The target is a HicA family toxin from a type II toxin-antitoxin system of Methanomicrobiales: MSVLKCDAVTKALKKKGFVLVRGRSKHIVYFFVHDGKKSEIATHLSHNKQEINDALQREMAEQTYLSKTEFAEMVSCKIGYDELVARYVDLGLLQKD

The starting binder is an antibody Fv, with its heavy and light chains each numbered sequentially: VH: EVQLVQSGAEVKKPGSSVKVSCKASGGSFWFYVLSWVRQAPGQGLEWMGGIDSVKDTINYAQKFQGRVTITADESTSTAYMELSSLRSEDTAVYYCAREGLFEEDPDVSWGQGTLVTVSS VL: NFMLTQPHSVSESPGKTVTISCTRSSGSIKNDDVYWYQQRPGSAPTTVIYRDSERPSGVPDRFSGSIDSSSNSASLTISGLKTEDEADYYCQSYDSSTETVVFGGGTKLTVL

Computed backbone of the complex, before any changes:
Amino acid sequence: MSVLKCDAVTKALKKKGFVLVRGRSKHIVYFFVHDGKKSEIATHLSHNKQEINDALQREMAEQTYLSKTEFAEMVSCKIGYDELVARYVDLGLLQKD
Amino acid sequence: EVQLVQSGAEVKKPGSSVKVSCKASGGSFWFYVLSWVRQAPGQGLEWMGGIDSVKDTINYAQKFQGRVTITADESTSTAYMELSSLRSEDTAVYYCAREGLFEEDPDVSWGQGTLVTVSS
Amino acid sequence: NFMLTQPHSVSESPGKTVTISCTRSSGSIKNDDVYWYQQRPGSAPTTVIYRDSERPSGVPDRFSGSIDSSSNSASLTISGLKTEDEADYYCQSYDSSTETVVFGGGTKLTVL
């Protein structure tokens, strides 16, 4: 069982091309943006959490099309923005540049 | 700051349709809520329908269901509202209103309004 | 849809403070963002409060918004009233059960 700090996850998401969007029902969503275009790749995070437990990490990894291990590597900067773009292009979620 | 510019005033006959445009400039057209709101003379604001770009949905007020169609053209950053089967009670000023959904820099703005007069 | 109930009119003297209420008839006021709009005669509405209590750029800090869960209501408070504040004020919220928007009936503020 591992725990990640919410601040570390949100900082990593922003560094890796995710943009913070707030819905009308007060839910916070991070959308992956590439070339100034919205994508279908999105993950959510509750506003009140300070730590992200193993279950939430798995959920967020799934939403971002990553394994739980890859999600942790993204947070620790072992997987960067360019690697995410390449993966998402390969999955057909982004148009090839 | 996002600016919303609407199409000009229209005079219409009963039974016809009107299509009002709302062009956004100076901001992102990707993450927003855009509403169409009307105001009959001397009356309050009445929501007709809107676009939620986060959910990728378009919703309508029950009163207008079947008569109103809302669309958007992303390439021109323009939203449209078309109201069919016009009656005299549809005489109103029609507004678009937009909120950008970025947590740290939301844009909140209204268009200037479009007067639609329905008369015989 | 729920209703948002506002007083029909309020009045107060320049320099004083006024509070306009917005009461939600069903479901919690806390669940969905509340917006406040100002409409001067002959003009388009402008947003003075969004997301319960935030002010757009250019809106003076004498405008404030708040939520009271116990009365299931939102409030717009305007301090240091000026004659230019004379306008109609509307609250608005989101009805998540139908995914629609609800406006209050509006409040005419007179500055005497």

The site centres on target V19 to K26, a stretch of strand and loop, together with nearby K14, F31, V33 and G36 to K38. Target V19, V21, F31 and V33 offer a hydrophobic surface to the heavy chain, while K14, R22, R24, K26 and K38 make the site strongly basic. Every structure and binding outcome here is computed, and none has been measured. Each step alters the best design so far, called the reference.

Step 1 is heavy W30→G, in CDR-H1. Carrying it, the binder is predicted to attach less firmly. The tryptophan hydrogen-bonds to the backbone of target G36 and rests against K37 and K38. With glycine, the model settles on no reliable arrangement, so there are no new contacts to read. Removing the side chain probably costs useful surface and loosens the loop. The starting design remains the reference.

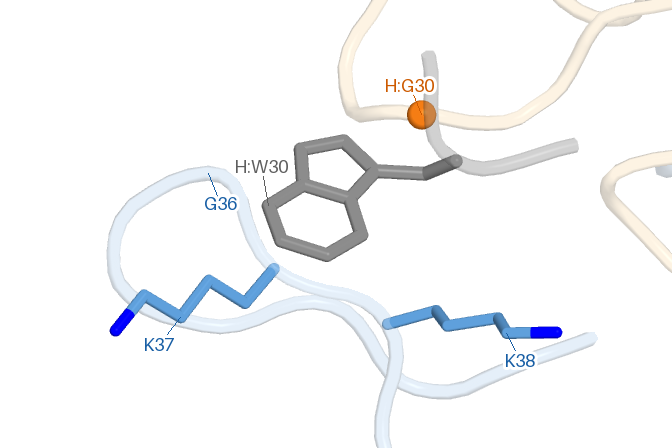
Heavy W30→G beside target G36, K37 and K38, with the old side chain gray, the new one orange and target residues blue. Each close-up shows one of several predicted models, with close polar atoms joined by dashes; a bond that most other predictions lack is treated as absent in the text.

Step 2 is heavy F102→I, in CDR-H3. With it, the binder is expected to bind far more tightly. Both side chains lie against target V19. Elsewhere, light D32 gains a hydrogen bond to target S25, and heavy L101 loses its packing against target V21. These shifts hardly explain so large a gain, though a compact, branched side chain may fit against valine better than a broad ring does. This variant becomes the reference.

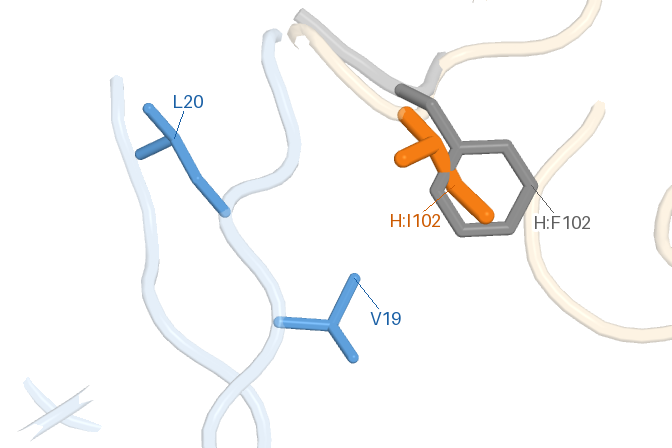
Heavy F102→I with target V19 and L20.

In step 3, the predicted effect of heavy W30→I is stronger binding. The tryptophan's contacts with target G36, K37 and K38 give way to isoleucine packing against target V33. A nonpolar contact may be worth more here than a hydrogen bond for which water can compete. The reference now carries both heavy I30 and heavy I102.

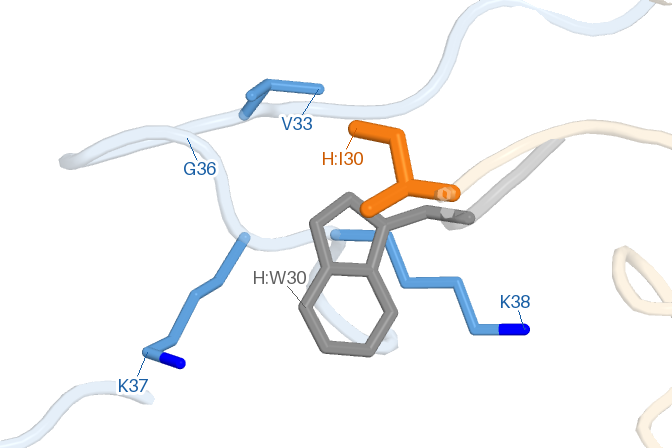
Heavy W30→I with target V33, G36, K37 and K38.

Step 4, heavy L101→D in CDR-H3, is predicted to weaken binding greatly. Either residue makes a main-chain hydrogen bond to the backbone of target R22. The variant even adds a hydrogen bond from heavy S35 to target R24 and packing between heavy V54 and target V21, so the contacts do not account for the loss. One possibility is that a polar side chain must shed water here and gets too little in return. Leucine stays.

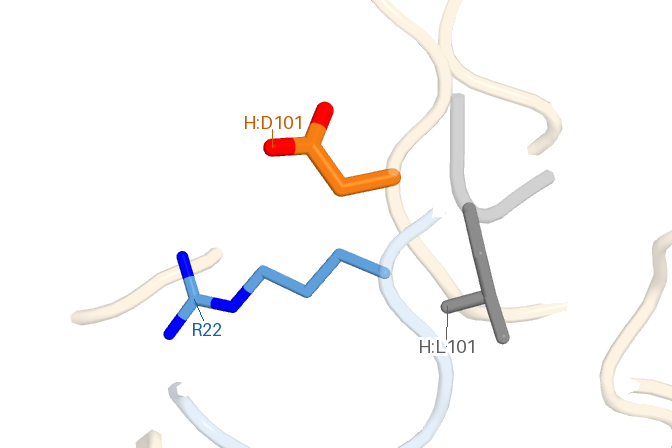
Heavy L101→D near target R22, with the old binder laid onto the new pose.

Step 5 is heavy I30→M. Carrying methionine, the binder is expected to attach with about equal firmness. The longer side chain keeps the contact with target V33 and also reaches G36 and K37, while heavy E104 settles against target K14. The position seems content with either medium-sized hydrophobic residue, and the reference keeps isoleucine.

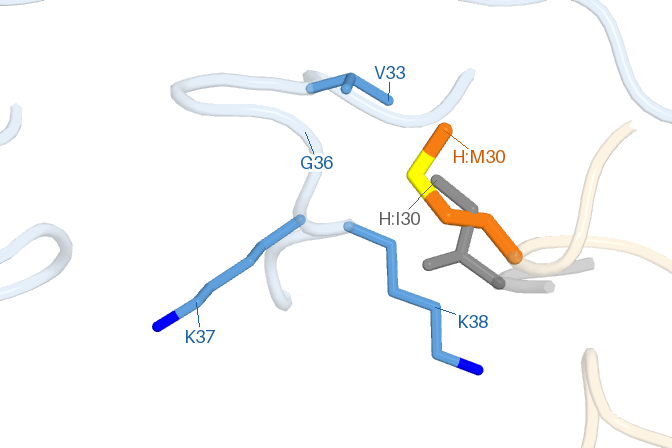
Heavy I30→M with target V33, G36, K37 and K38.

Step 6 pairs light R51→D with light D52→Q, both in CDR-L2. With these, the binder is expected to bind less tightly. In the reference, light R51 leans on target R22 despite their shared positive charge, and light D52 forms a salt bridge with target K26. Neither replacement holds a steady contact. Heavy E99 and G100 pick up interactions with target R22, but light K30 and D33 let go of target K26, and heavy E104 loses its salt bridge to target K14. The looser hold on these lysines may be the cost, although this step cannot divide the blame between the substitutions. Neither is kept.

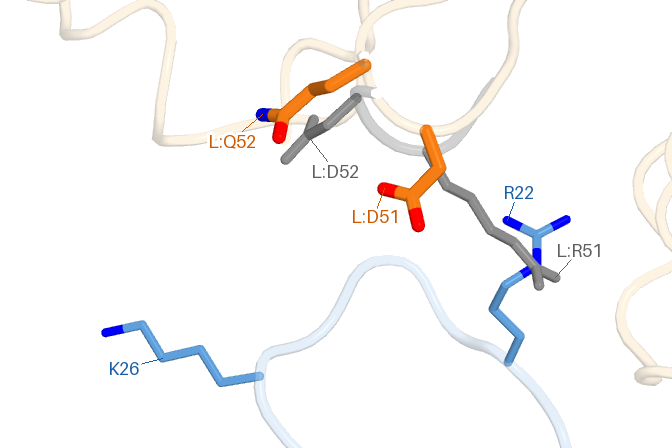
Light R51→D and D52→Q with target R22 and K26.

In step 7, the expected effect of heavy L101→N is much weaker binding. Asparagine preserves the main-chain bond to target R22, adds a side-chain hydrogen bond to that residue's backbone and packs against it. Heavy S35 again bonds to target R24. Since neutral asparagine also fares very poorly, charge alone cannot explain the result with aspartate. Polarity, or the loss of leucine's shape, is a more plausible cause. The reference is unchanged.

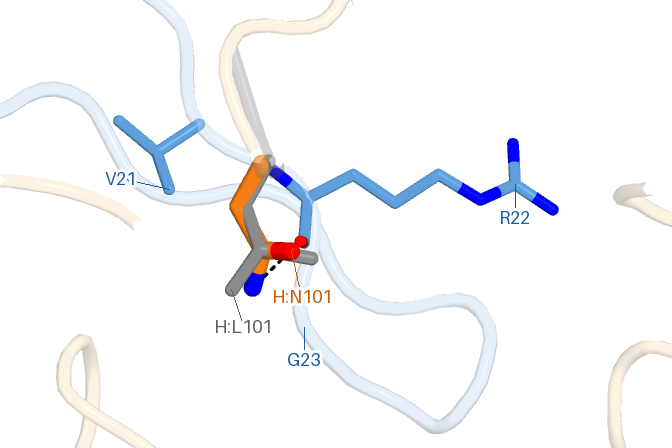
Heavy L101→N with target V21, R22 and G23.

Step 8, light E99→D in CDR-L3, has essentially no effect on predicted binding. Neither residue keeps a steady contact with the target, so it is reasonable that shortening the side chain while preserving its charge matters little. Glutamate is retained.

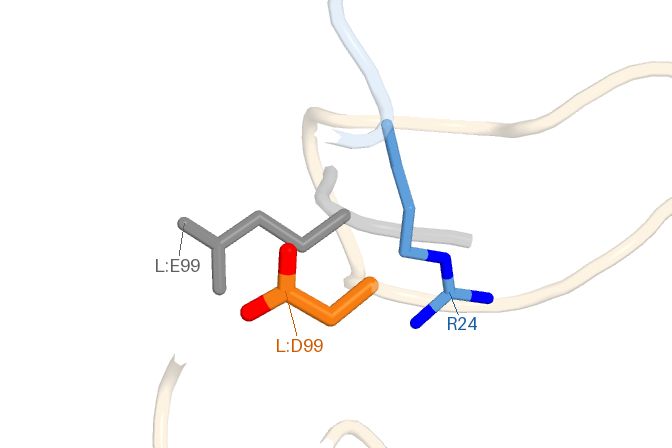
Light E99→D with target R24.

Step 9 is light R51→D alone. Carrying it, the binder is modelled as attaching less firmly. The aspartate trades arginine's contact with target R22 for a salt bridge to target K26. Heavy E99 forms a salt bridge with target R22, light Y50 packs against that same arginine, and light D33 meets target R24, but the backbone of light K30 loses its hydrogen bond to target K26. On charge alone, this would look like an improvement. Perhaps the arginine's packing, or its support of the neighbouring loops, outweighs the repulsion. Light R51 stays.

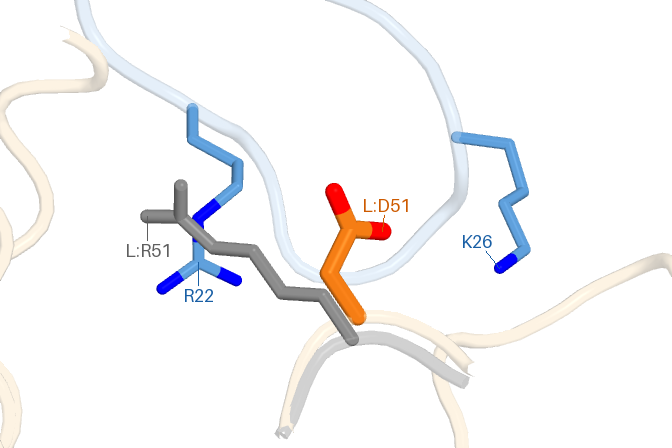
Light R51→D with target R22 and K26.

Step 10 is heavy L101→Q. With glutamine, the binder is expected to bind less tightly. The backbone bond to target R22 persists and heavy V54 gains contact with target V21, so again the contacts give no reason for the decline. It is milder than with aspartate or asparagine, possibly because glutamine's extra methylene restores a little of leucine's nonpolar bulk. The reference keeps leucine.

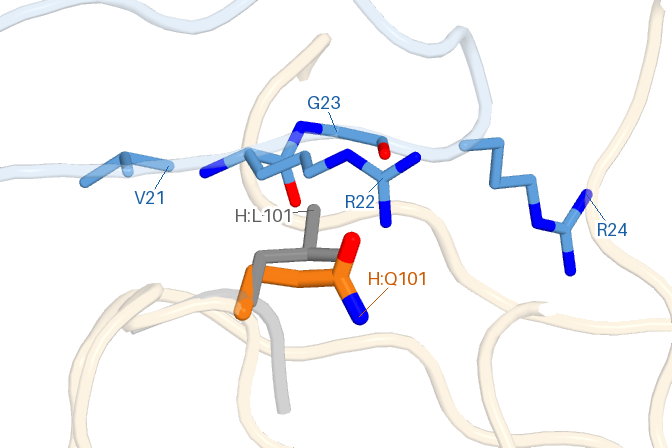
Heavy L101→Q with target V21, R22, G23 and R24.

Step 11 combines heavy D56→Y in CDR-H2 with heavy I102→M in CDR-H3, and the predicted effect is weaker binding. Tyrosine lies against target K38 but cannot reproduce aspartate's salt bridge to it. Methionine meets target V19 as isoleucine does, although heavy F31 loses its own contact with that valine. The backbone of heavy I30 gains a hydrogen bond to target K38. Either the missing charge pair or a poorer fit around target V19 could be responsible, and both substitutions are set aside.

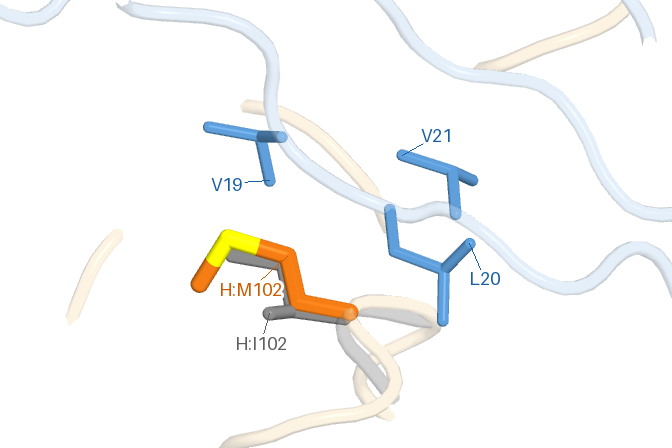
Heavy I102→M with target V19, L20 and V21.

Step 12, heavy I102→G together with heavy E103→K, is predicted to weaken binding. Glycine gives up the packing against target V19 and only grazes L20. Lysine keeps glutamate's backbone bond and packing with target L20 but loses its contact with R22. Farther away, heavy I30 parts from target V33, and the salt bridge from heavy E104 to target K14 breaks. Removing hydrophobic surface and bringing positive charge to a basic site could each hurt, but their shares cannot be separated. The reference stands.

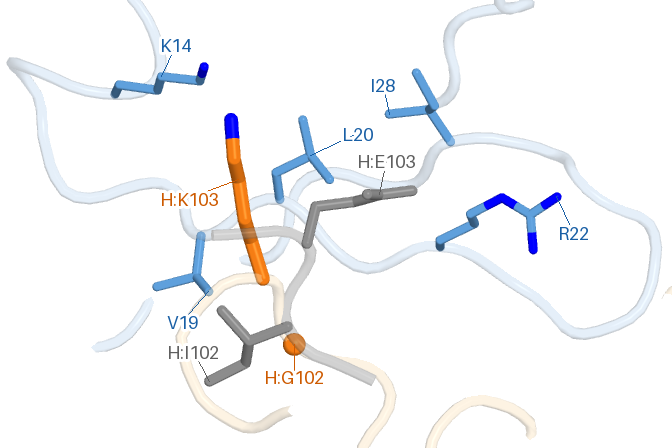
Heavy I102→G and E103→K with target K14, V19, L20, R22 and I28.

Step 13 is heavy V54→I, in CDR-H2. Carrying it, the binder is predicted to attach about as firmly as before. Isoleucine retains valine's contact with target F31 and extends to V21, and heavy E104 gains packing against target K14. There appears to be room for the extra carbon but little reward for it, so valine remains.

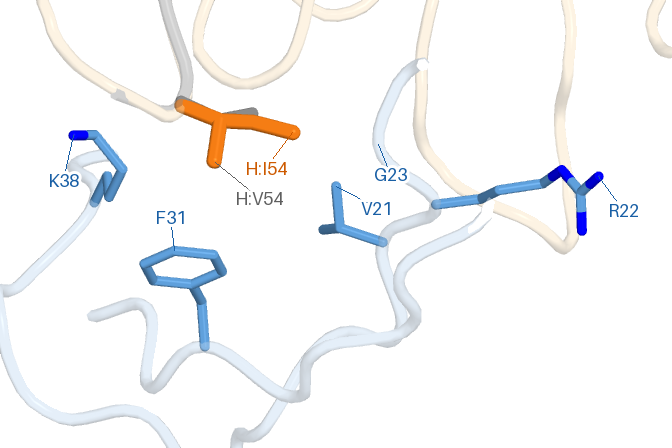
Heavy V54→I with target V21, R22, G23, F31 and K38.

Step 14 makes two substitutions in CDR-L1, light N31→S and light Y35→V. With them, the binder is expected to bind more tightly. Light residue 31 only brushes target S25 and K26 in either form, and light residue 35 has no lasting target contact before or after. The contact gained lies on the other chain, between heavy V54 and target V21. The benefit may be indirect, through loop shape or the way the chains sit together, and neither substitution can be credited alone. Both enter the reference.

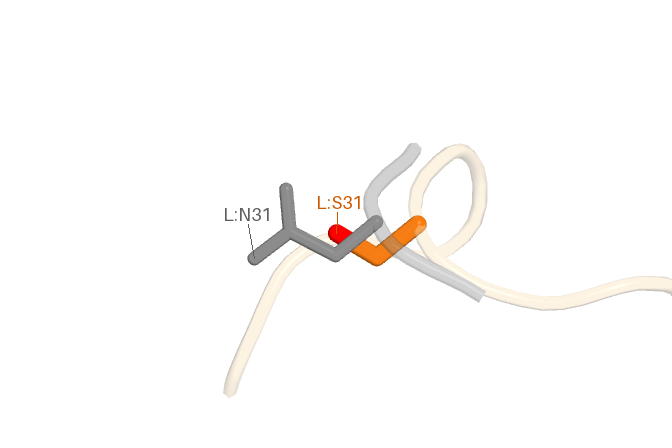
Light N31→S, with no target residue close enough to be drawn.

In step 15, the computed effect of light D33→K, also in CDR-L1, is far weaker binding. The aspartate forms a salt bridge with target R22, shares a backbone hydrogen bond with R24, and nestles against R24 and K26. Lysine manages only a glancing contact with target R24. Heavy D52 also loses its salt bridge to that arginine, and hydrogen bonds from light D32 to target S25 and from heavy V54 to target K38 disappear. New contacts from heavy E103 to target R22 and heavy I30 to target K38 do not compensate. A positive charge among these basic residues probably unsettles the wider interface, and aspartate is kept.

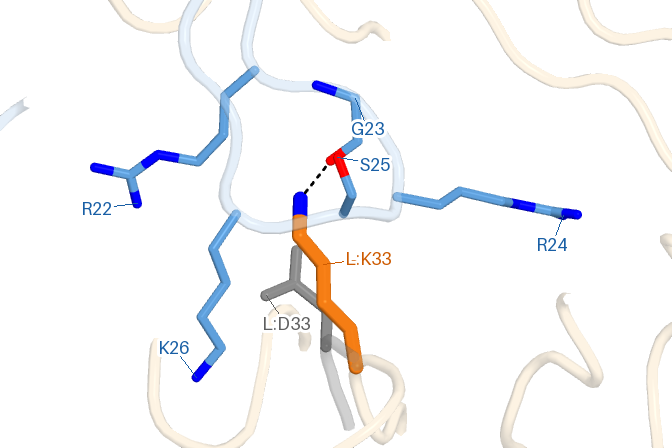
Light D33→K with target R22, G23, R24, S25 and K26.

The best design overall is the reference from step 14, which carries heavy W30→I, heavy F102→I, light N31→S and light Y35→V. It is predicted to bind far more tightly than the start, and its interface is modelled with confidence.

Its sequence is: VH: EVQLVQSGAEVKKPGSSVKVSCKASGGSFIFYVLSWVRQAPGQGLEWMGGIDSVKDTINYAQKFQGRVTITADESTSTAYMELSSLRSEDTAVYYCAREGLIEEDPDVSWGQGTLVTVSS VL: NFMLTQPHSVSESPGKTVTISCTRSSGSIKSDDVVWYQQRPGSAPTTVIYRDSERPSGVPDRFSGSIDSSSNSASLTISGLKTEDEADYYCQSYDSSTETVVFGGGTKLTVL

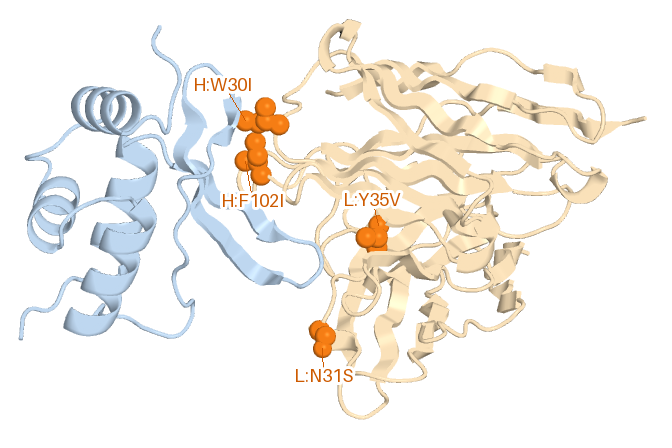
The whole final complex, with the target pale blue, the binder pale orange and side chains that differ from the start as orange spheres.

Against this target, the predictions favor nonpolar side chains over the hydrophobic strands. Heavy position 102, against target V19, does much better with isoleucine than phenylalanine. Heavy position 30, against target V33, prefers isoleucine or methionine to tryptophan or glycine. Heavy F31 spans the patch, and heavy position 54 accepts valine or isoleucine. Heavy L101 and E103 bond through their backbones to target R22 and L20, respectively, and leucine at 101 outperforms every polar replacement tried.

Around that surface, the favored design meets basic residues with acidic ones: light D33 with target R22, heavy D52 with target R24, light D52 with target K26, heavy D56 with target K38 and heavy E104 with target K14. Of these, only light D33 is tested on its own. The predictions also favor light S31 and V35 as a pair, and keeping light R51 despite its charge. Above all, they argue against lysine at light position 33 and a short polar side chain at heavy position 101, even one that adds hydrogen bonds.